Student: The target is an NlpC/P60 domain-containing protein from Alphaproteobacteria.

Target sequence: MTTGDLQRKPIFLAARACVGCPFRHQGRIPATGLDCVGLIVHVATALRLGYFDRRDYRKIPGRRAISRAAEQAGFRPVAVSDRRAGDVVILRFGRTLEHAGILSDRGLVHACEKFGQVVEHRLDKDWVARITHIYAFPSIKEQD

Starting minibinder: MKLEEKIFFERSSPLVKVVKKLVPDKTEEEIKKIFLKYSGGNWIEGKPEILIKHFPPEMKKELGLQ

Predicted structure:
């Protein structure tokens, strides 16, 4: 297990701790609700990691606010084939809509509007096909 | 039983137990078979009452949930 794997474990465990939290547009507080960016902000804040916080990512067609914001905040791009539990995943729905979650050792944790809550589920082939970007949180050391 | 089915049933067990309380005439084994039939092995964890609302109508009917 690498240093980067050890640093990632608390990240996906913190994400899993949010399973069942309500979904709320623009929500940043687990007790009252989270949206997809809110889950990432919460986990980063709880672990004192760097994060990004954008609120306009679902309002304007054609905007790619989430993946650009992650890069601007110092999240490190990772090839999709090198993705690990604890990385941020960006998913595309339709032509331009981005959605974000956190990979776990079991699949994907994300605040899901459809289910009104944070869920954890299997990352099947259909979900993998939606992945456009993978990011490591800032300050993760990738020593082997 | 295949490893993927064991994982599916392990991850689905809390939801199965909630559904069992709603349809006491079915066994847990019957409920598990219906879950596997409609999910294709794609488990999900979350608040059970909300997950149940999103079951396909034909799955709800087969379970006896309406």
């Amino acid at each position: 297990m690498t240093t980067g794997d050890l640093q990632r474990k608390p990240i996906f465990l913190a994400a899993r701790a949010c399973v069942g939290c309500p979904f709320r547009h623009q929500g940043r507080i687990p007790a009252t609700g989270l949206d997809c960016v809110g889950l990432i902000v919460h986990v980063a804040t709880a672990l004192r990691l760097g994060y990004f916080d954008r609120r306009d990512y679902r309002k304007i067609p054609g905007r790619r606010a989430i993946s650009r914001a992650a890069e601007q905040a110092g999240f490190r791009p990772v090839a999709v084939s090198d993705r690990r539990a604890g990385d941020v995943v960006i998913l595309r729905f339709g032509r331009t809509l981005e959605h974000a979650g956190i990979l776990s050792d079991r699949g994907l944790v994300h605040a899901c509007e459809k289910f009104g809550q944070v869920v954890e589920h299997r990352l099947d082939k259909d979900w993998v096909a939606r992945i456009t970007h993978i990011y490591a949180f800032p300050s993760i050391k990738e020593q082997d | 039983m295949k490893l993927e089915e064991k994982i599916f049933f392990e991850r689905s067990s809390p939801l199965v137990k909630v559904v069992k309380k709603l349809v006491p005439d079915k066994t847990e084994e019957e409920i598990k078979k219906i879950f596997l039939k409609y999910s294709g092995g794609n488990w999900i964890e979350g608040k059970p009452e909300i997950l149940i609302k999103h079951f396909p109508p034909e799955m709800k009917k087969e379970l006896g949930l309406q």

Tutor: Every structure and outcome here is a computer prediction, with nothing measured in a lab.

Student: The first round puts leucine in place of the binder's Arg11 and tyrosine in place of Lys47. Arg11 lies against the target's Arg106, despite their like charges, while Lys47 touches target Gly20 and hydrogen-bonds to Gln117 through backbone. What happens?

Tutor: The pair is predicted to bind far worse than the starting design, our reference. No reliable binding arrangement emerges, and either mutation could be responsible.

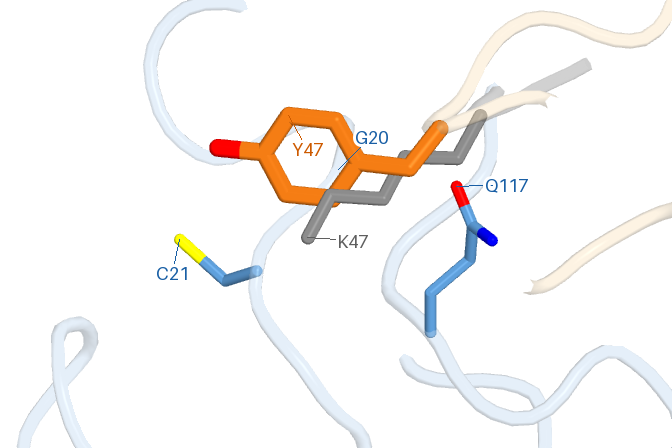
Tyrosine in place of Lys47 near target Gly20, Cys21 and Gln117, with the old side chain gray, the new orange and target residues blue. Each close-up shows one of several predicted models, with close polar atoms joined by dashes; the text counts only contacts that most of the models share.

Student: What about methionine in place of Lys47 and asparagine in place of His54? That helical histidine touches target Lys114 and Phe115 and hydrogen-bonds to Lys114's backbone.

Tutor: This is computed to be unfavorable. Met47 keeps the Gln117 bond but loses Gly20, and Asn54 touches only Phe115, perhaps being too short to reach Lys114. Either loss could matter.

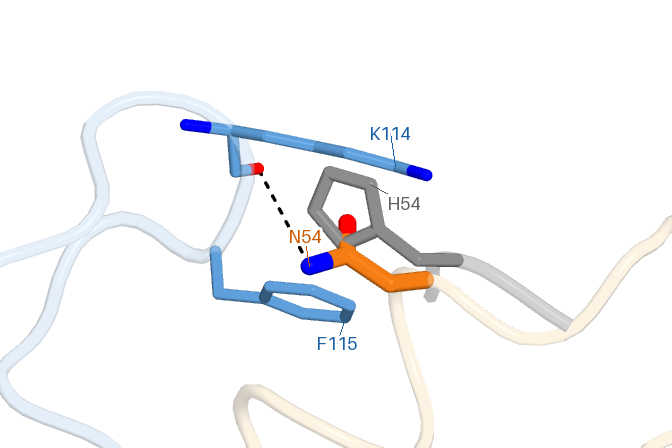
Asparagine in place of His54, with target Lys114 and Phe115.

Student: Next come isoleucine in place of Glu4, which grazes target Arg122 from the first helix, and arginine in place of loop residue Asn42, which hydrogen-bonds to target Arg122 and Asp124.

Tutor: Predicted binding is far worse, with no dependable placement. Removing an acid and adding a base near Arg122 may create repulsion, though the mutations aren't tested separately.

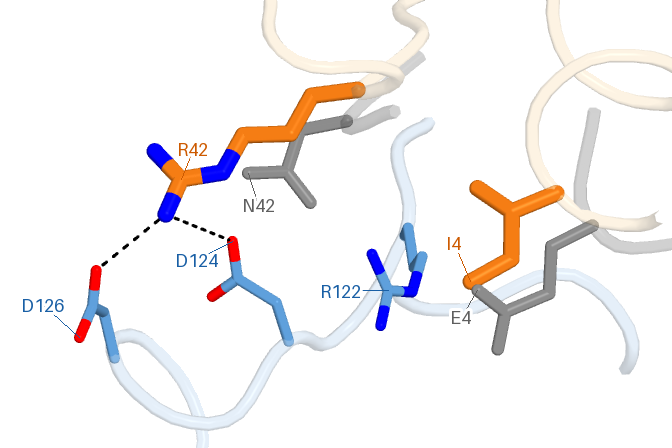
Arginine in place of Asn42 and isoleucine in place of Glu4, with target Arg122, Asp124 and Asp126.

Student: And arginine in place of Glu45? This loop glutamate forms a salt bridge with target Arg106 and pairs backbones with the similarly charged Glu120.

Tutor: That is predicted to bind better and becomes the reference. The backbone bond stays, the salt bridge goes, and Arg45 sits near positive Arg106. Relieving repulsion from Glu120 may outweigh those costs, but the contacts alone don't settle it.

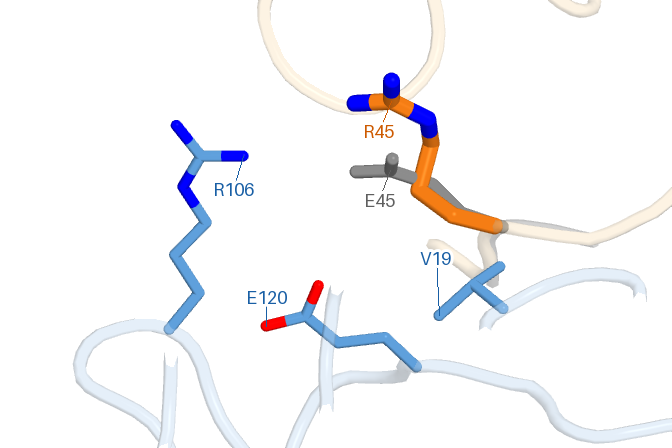
Arginine in place of Glu45, with target Val19, Arg106 and Glu120.

Student: With Arg45 carried forward, how about histidine in place of Arg11 and lysine in place of Trp43? The loop tryptophan contacts target Arg106, Glu120, His121 and Arg122, pairing backbones with the last.

Tutor: The combination is computed to be very unfavorable and has no trustworthy pose. Losing the broad indole ring is a plausible cause, although His11 may contribute.

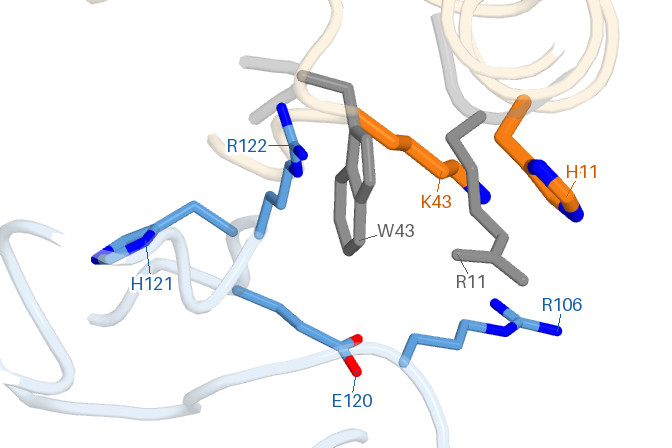
Lysine in place of Trp43 and histidine in place of Arg11, laid onto the reference pose, with target Arg106, Glu120, His121 and Arg122.

Student: Suppose glutamate returns in place of Arg45, with valine in place of Ile50, which rests against target Phe115 from the third helix?

Tutor: That design is predicted to bind far worse. Glu45 regains both its Arg106 salt bridge and its closeness to negative Glu120, and Val50 still touches Phe115. The reversal presumably undoes the earlier gain, and the smaller valine may add to the cost.

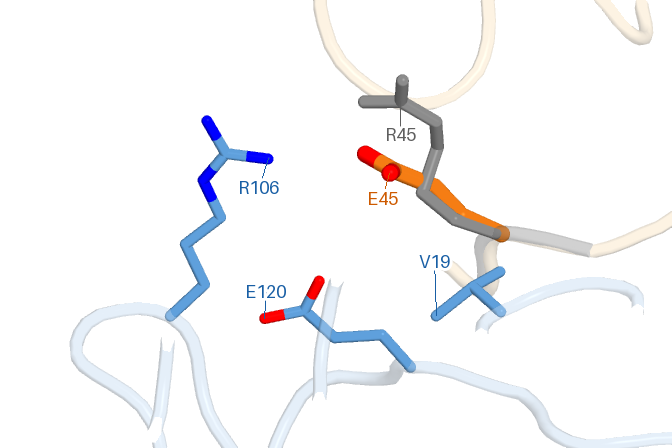
Glutamate in place of Arg45, with target Val19, Arg106 and Glu120.

Student: The next round has aspartate in place of Gly41, which makes a backbone hydrogen bond to target Arg122, and lysine in place of Ile44, which nestles against target Phe115, Val119 and His121. Both are in the loop.

Tutor: Together they are computed to be highly unfavorable, leaving the binder's position uncertain. Lysine would bring charge into a largely nonpolar patch, and aspartate could restrict a backbone that glycine leaves flexible.

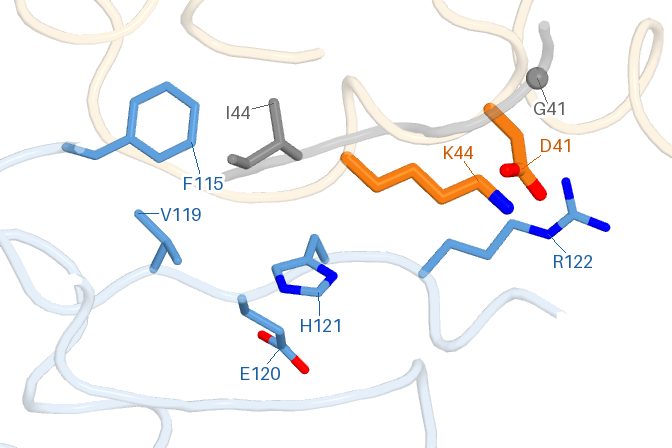
Lysine in place of Ile44 and aspartate in place of Gly41, laid onto the reference pose, with target Phe115, Val119, Glu120, His121 and Arg122.

Student: What of leucine in place of both Arg11, beside target Arg106, and Gly46, a loop residue that just brushes target Val19 and Gln117?

Tutor: The prediction is for much worse binding, without a credible complex. There may be no room for a side chain at 46, but Leu11 could share the blame.

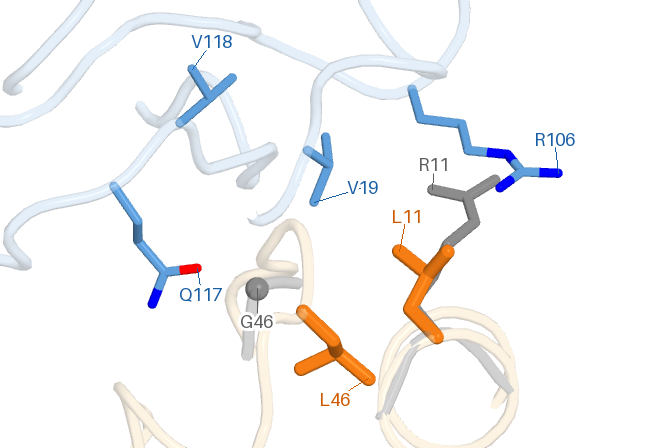
Leucine in place of Arg11 and Gly46, laid onto the reference pose, with target Val19, Arg106, Gln117 and Val118.

Student: How does arginine in place of Ile44 fare alone, at the target's Phe115, Val119 and His121 patch?

Tutor: It is predicted to bind far worse, and no convincing pose remains. This isolates position 44, where a long, charged side chain probably can't replace compact hydrophobic packing.

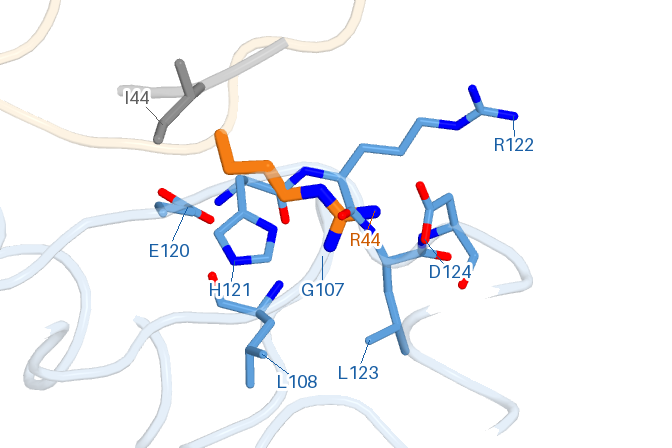
Arginine in place of Ile44, laid onto the reference pose, with target Gly107, Leu108 and Glu120 through Asp124.

Student: And arginine in place of Trp43, which spans target Arg106 and Glu120 through Arg122?

Tutor: This mutation is computed to be strongly unfavorable, with no reliable docking. Tryptophan's ring can lie flat against arginine side chains, whereas a positive residue would likely be repelled by Arg106 and Arg122. That also fits the round with Lys43.

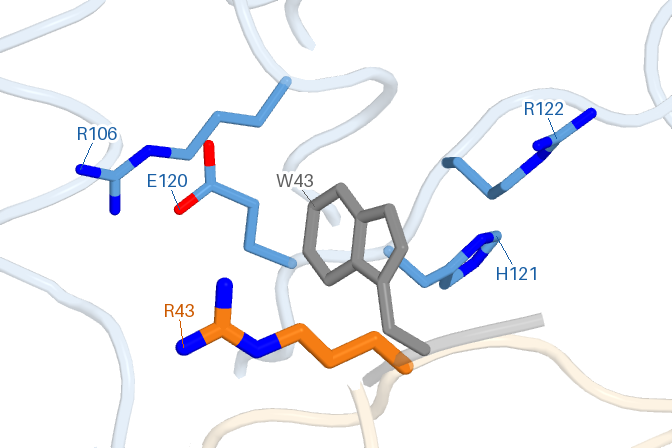
Arginine in place of Trp43, with target Arg106, Glu120, His121 and Arg122.

Student: Now take leucine in place of Ile50 and serine in place of Leu51. Both original residues lean on target Phe115.

Tutor: Far worse binding is predicted, and the arrangement is unresolved. Small, polar serine would cover an aromatic ring poorly, but this pair can't tell us what Leu50 does.

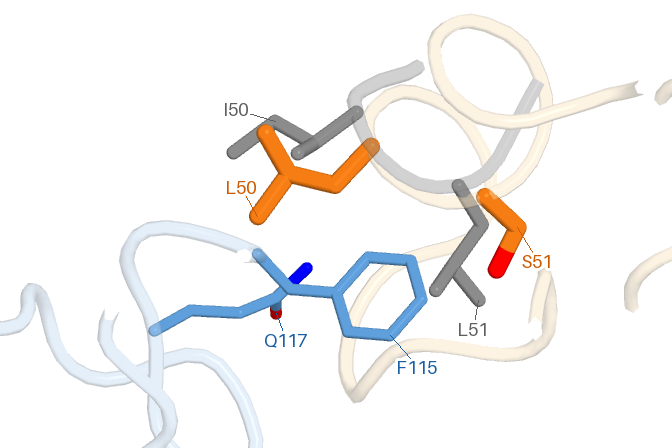
Leucine in place of Ile50 and serine in place of Leu51, laid onto the reference pose, with target Phe115 and Gln117.

Student: What about lysine in place of Arg11, next to target Arg106, and methionine in place of Ile44, against target Phe115, Val119 and His121?

Tutor: They are computed to be very unfavorable, yielding no dependable pose. Methionine is hydrophobic but lacks isoleucine's branching, so shape may matter at 44, though Lys11 clouds that inference.

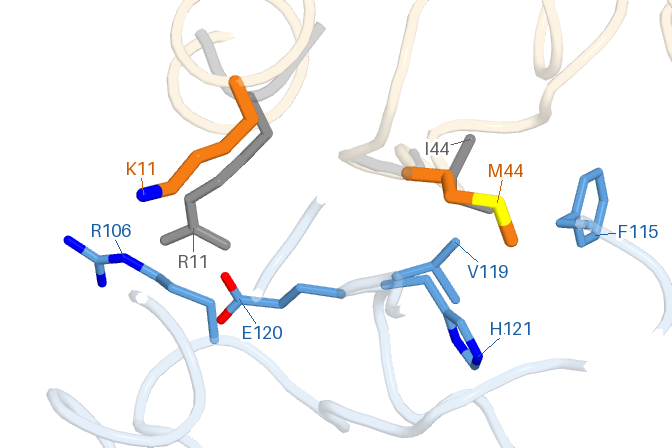
Methionine in place of Ile44 and lysine in place of Arg11, with target Arg106, Phe115, Val119, Glu120 and His121.

Student: Then consider leucine in place of both Ile44, on that same patch, and Lys47, by target Gly20 and Gln117.

Tutor: This variant is predicted to bind far worse and can't be placed with confidence. Leucine branches farther from the backbone than isoleucine and may fit less well, or losing Lys47 may be the trouble.

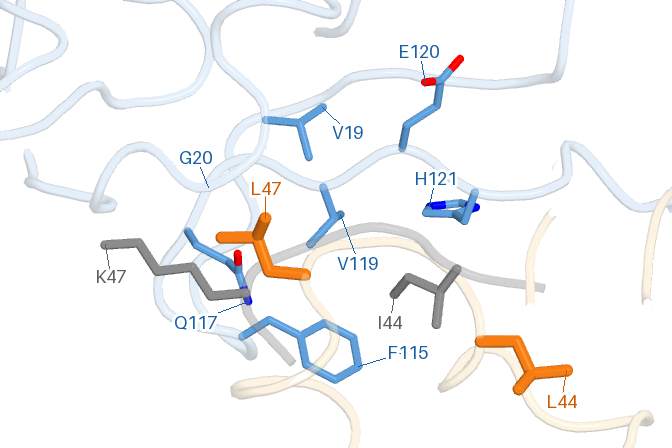
Leucine in place of Ile44 and Lys47, laid onto the reference pose, with target Val19, Gly20, Phe115, Gln117, Val119, Glu120 and His121.

Student: And lysine in place of both Glu4 and Ile44? In the current reference, Glu4 forms a salt bridge with target Arg122, while Ile44 has its usual three partners.

Tutor: The result is computed to be highly unfavorable, with no clear binding mode. Lys4 would turn attraction into repulsion, and Lys44 would put charge on the nonpolar patch. Either might suffice.

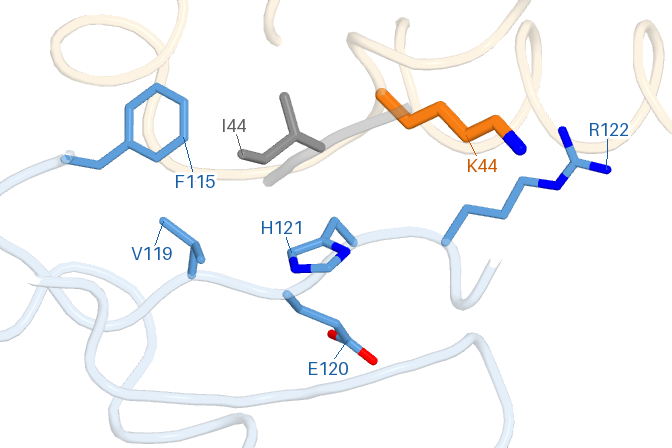
Lysine in place of Ile44, laid onto the reference pose, with target Phe115, Val119, Glu120, His121 and Arg122.

Student: What does valine in place of Leu51, against target Phe115, do by itself?

Tutor: Predicted binding becomes far worse, and no trustworthy pose survives. Valine is shorter and less suited to helices, so it may miss the ring or unsettle the third helix. Insufficient reach would explain the round with Ser51 too.

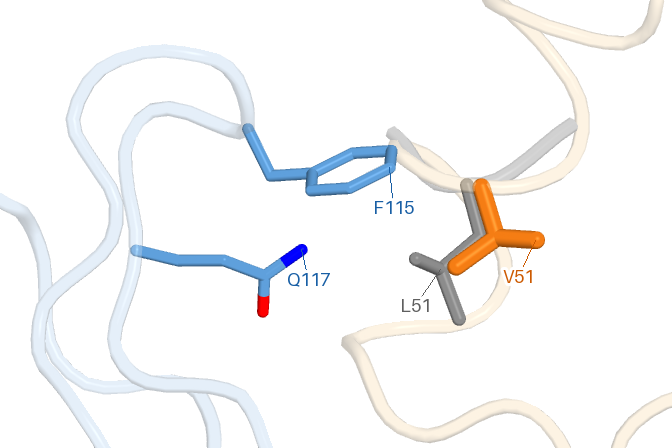
Valine in place of Leu51, laid onto the reference pose, with target Phe115 and Gln117.

Student: Next are leucine in place of Arg11 and serine in place of Arg45. Both arginines sit near target Arg106, and Arg45 pairs backbones with target Glu120.

Tutor: The pair is predicted to bind far worse. Leu11 still touches Arg106, Ser45 keeps the backbone bond, and both like-charge encounters vanish, so the contacts don't explain the drop.

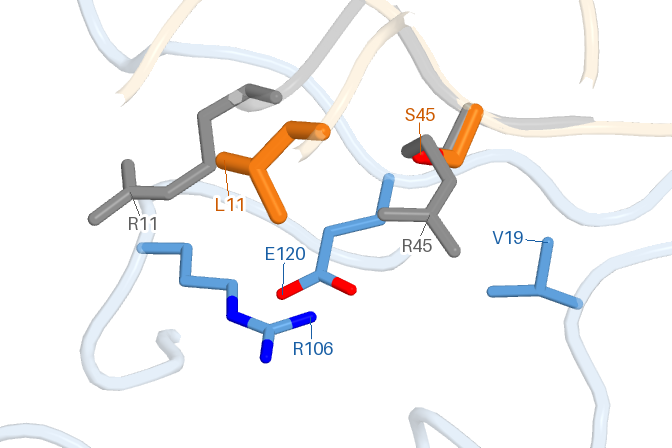
Serine in place of Arg45 and leucine in place of Arg11, with target Val19, Arg106 and Glu120.

Student: How about just tyrosine in place of Arg11, alongside target Arg106?

Tutor: It is computed to be unfavorable. Tyr11 keeps that contact, and the binder's Arg45 is no longer near Arg106. Evidently removing positive charge isn't enough, and perhaps the rigid ring fits less well.

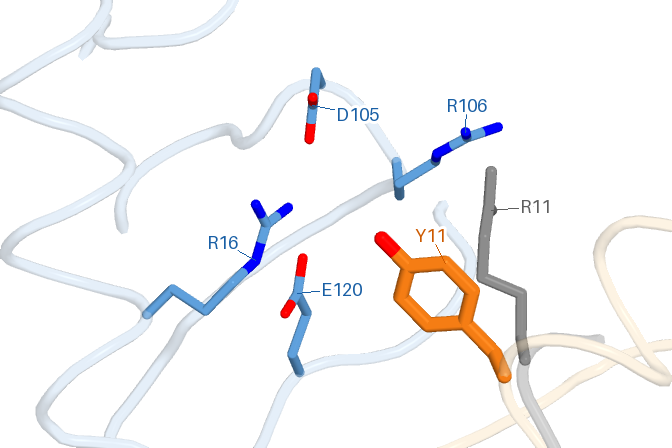
Tyrosine in place of Arg11, with target Arg16, Asp105, Arg106 and Glu120.

Student: What follows from phenylalanine in place of Arg11, by target Arg106, and glutamine in place of His54, which touches target Lys114 and Phe115?

Tutor: This is predicted to bind worse. Phe11 contacts Arg106 and Glu120, while Gln54 keeps Phe115 and the hydrogen bond to Lys114's backbone but no longer packs against Lys114. The binder's Trp43 gains a bond to Arg106's backbone but loses Glu120, its Asn42 loses packing with Asp124, and its Arg45 trades Arg106 for target Arg16. The ring may be disturbing the loop, though Gln54 could also contribute.

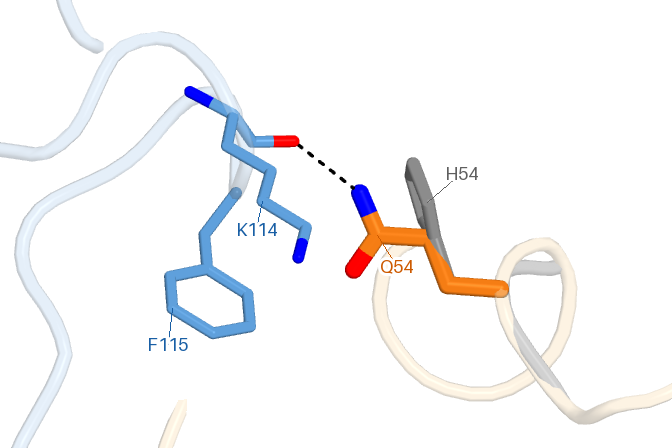
Glutamine in place of His54, with target Lys114 and Phe115.

Student: And methionine in place of Arg11, against target Arg106, with leucine in place of Ile50, against target Phe115?

Tutor: That is computed to be favorable and becomes the reference. Met11 keeps the Arg106 contact without the like charge, Arg45 is no longer near Arg106, and Leu50 touches target Gln117 instead of Phe115. Flexible, neutral methionine may ease repulsion while fitting better than a ring, but neither mutation can be credited alone.

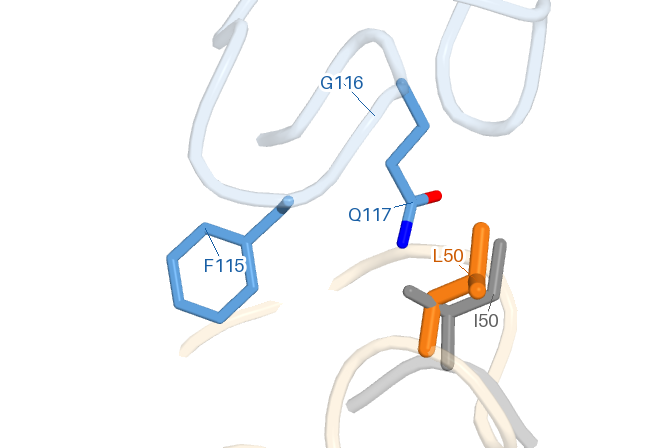
Leucine in place of Ile50, with target Phe115, Gly116 and Gln117.

Student: Which design is best overall?

Tutor: This latest one, carrying Met11, Arg45 and Leu50. It has a confidently modelled interface and is predicted to bind far better than the start.

Final sequence: MKLEEKIFFEMSSPLVKVVKKLVPDKTEEEIKKIFLKYSGGNWIRGKPELLIKHFPPEMKKELGLQ

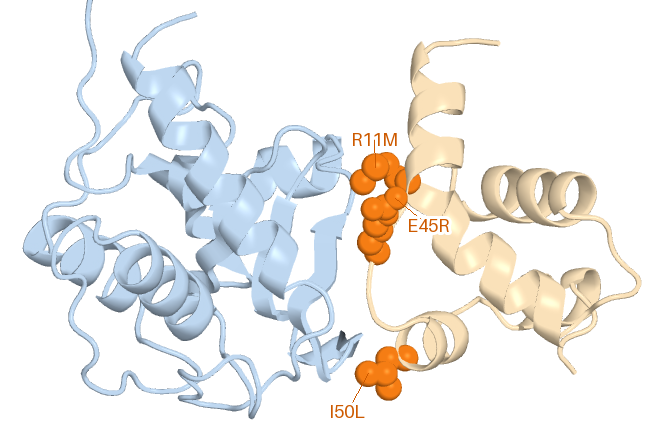
The final complex, with the target pale blue, the binder pale orange and side chains that differ from the start as orange spheres.

Student: So what does this target want from a binder?

Tutor: The predictions favor a loop that pairs backbones with target Glu120 and Arg122. It carries polar Asn42 for target Arg122 and Asp124, aromatic Trp43 between the target's arginines, and branched, hydrophobic Ile44 against target Phe115, Val119 and His121. Arginine is preferred to glutamate at binder position 45, even at the cost of a salt bridge, and Lys47 stays by target Gly20 and Gln117.

From the helices, the favored design sets Leu51 and His54 against target Phe115, with Leu50 by target Gln117. Its Glu4 and Glu10 form salt bridges with target Arg122 and Arg106 respectively, and neutral Met11 rests against Arg106.

The predictions argue most clearly against arginine at binder positions 43 or 44, a shorter side chain at 51, and tyrosine at 11. They also favor keeping Gly41, Gly46 and the other contacting residues, although that evidence comes only from paired mutations, and the binder's Glu10 is never varied.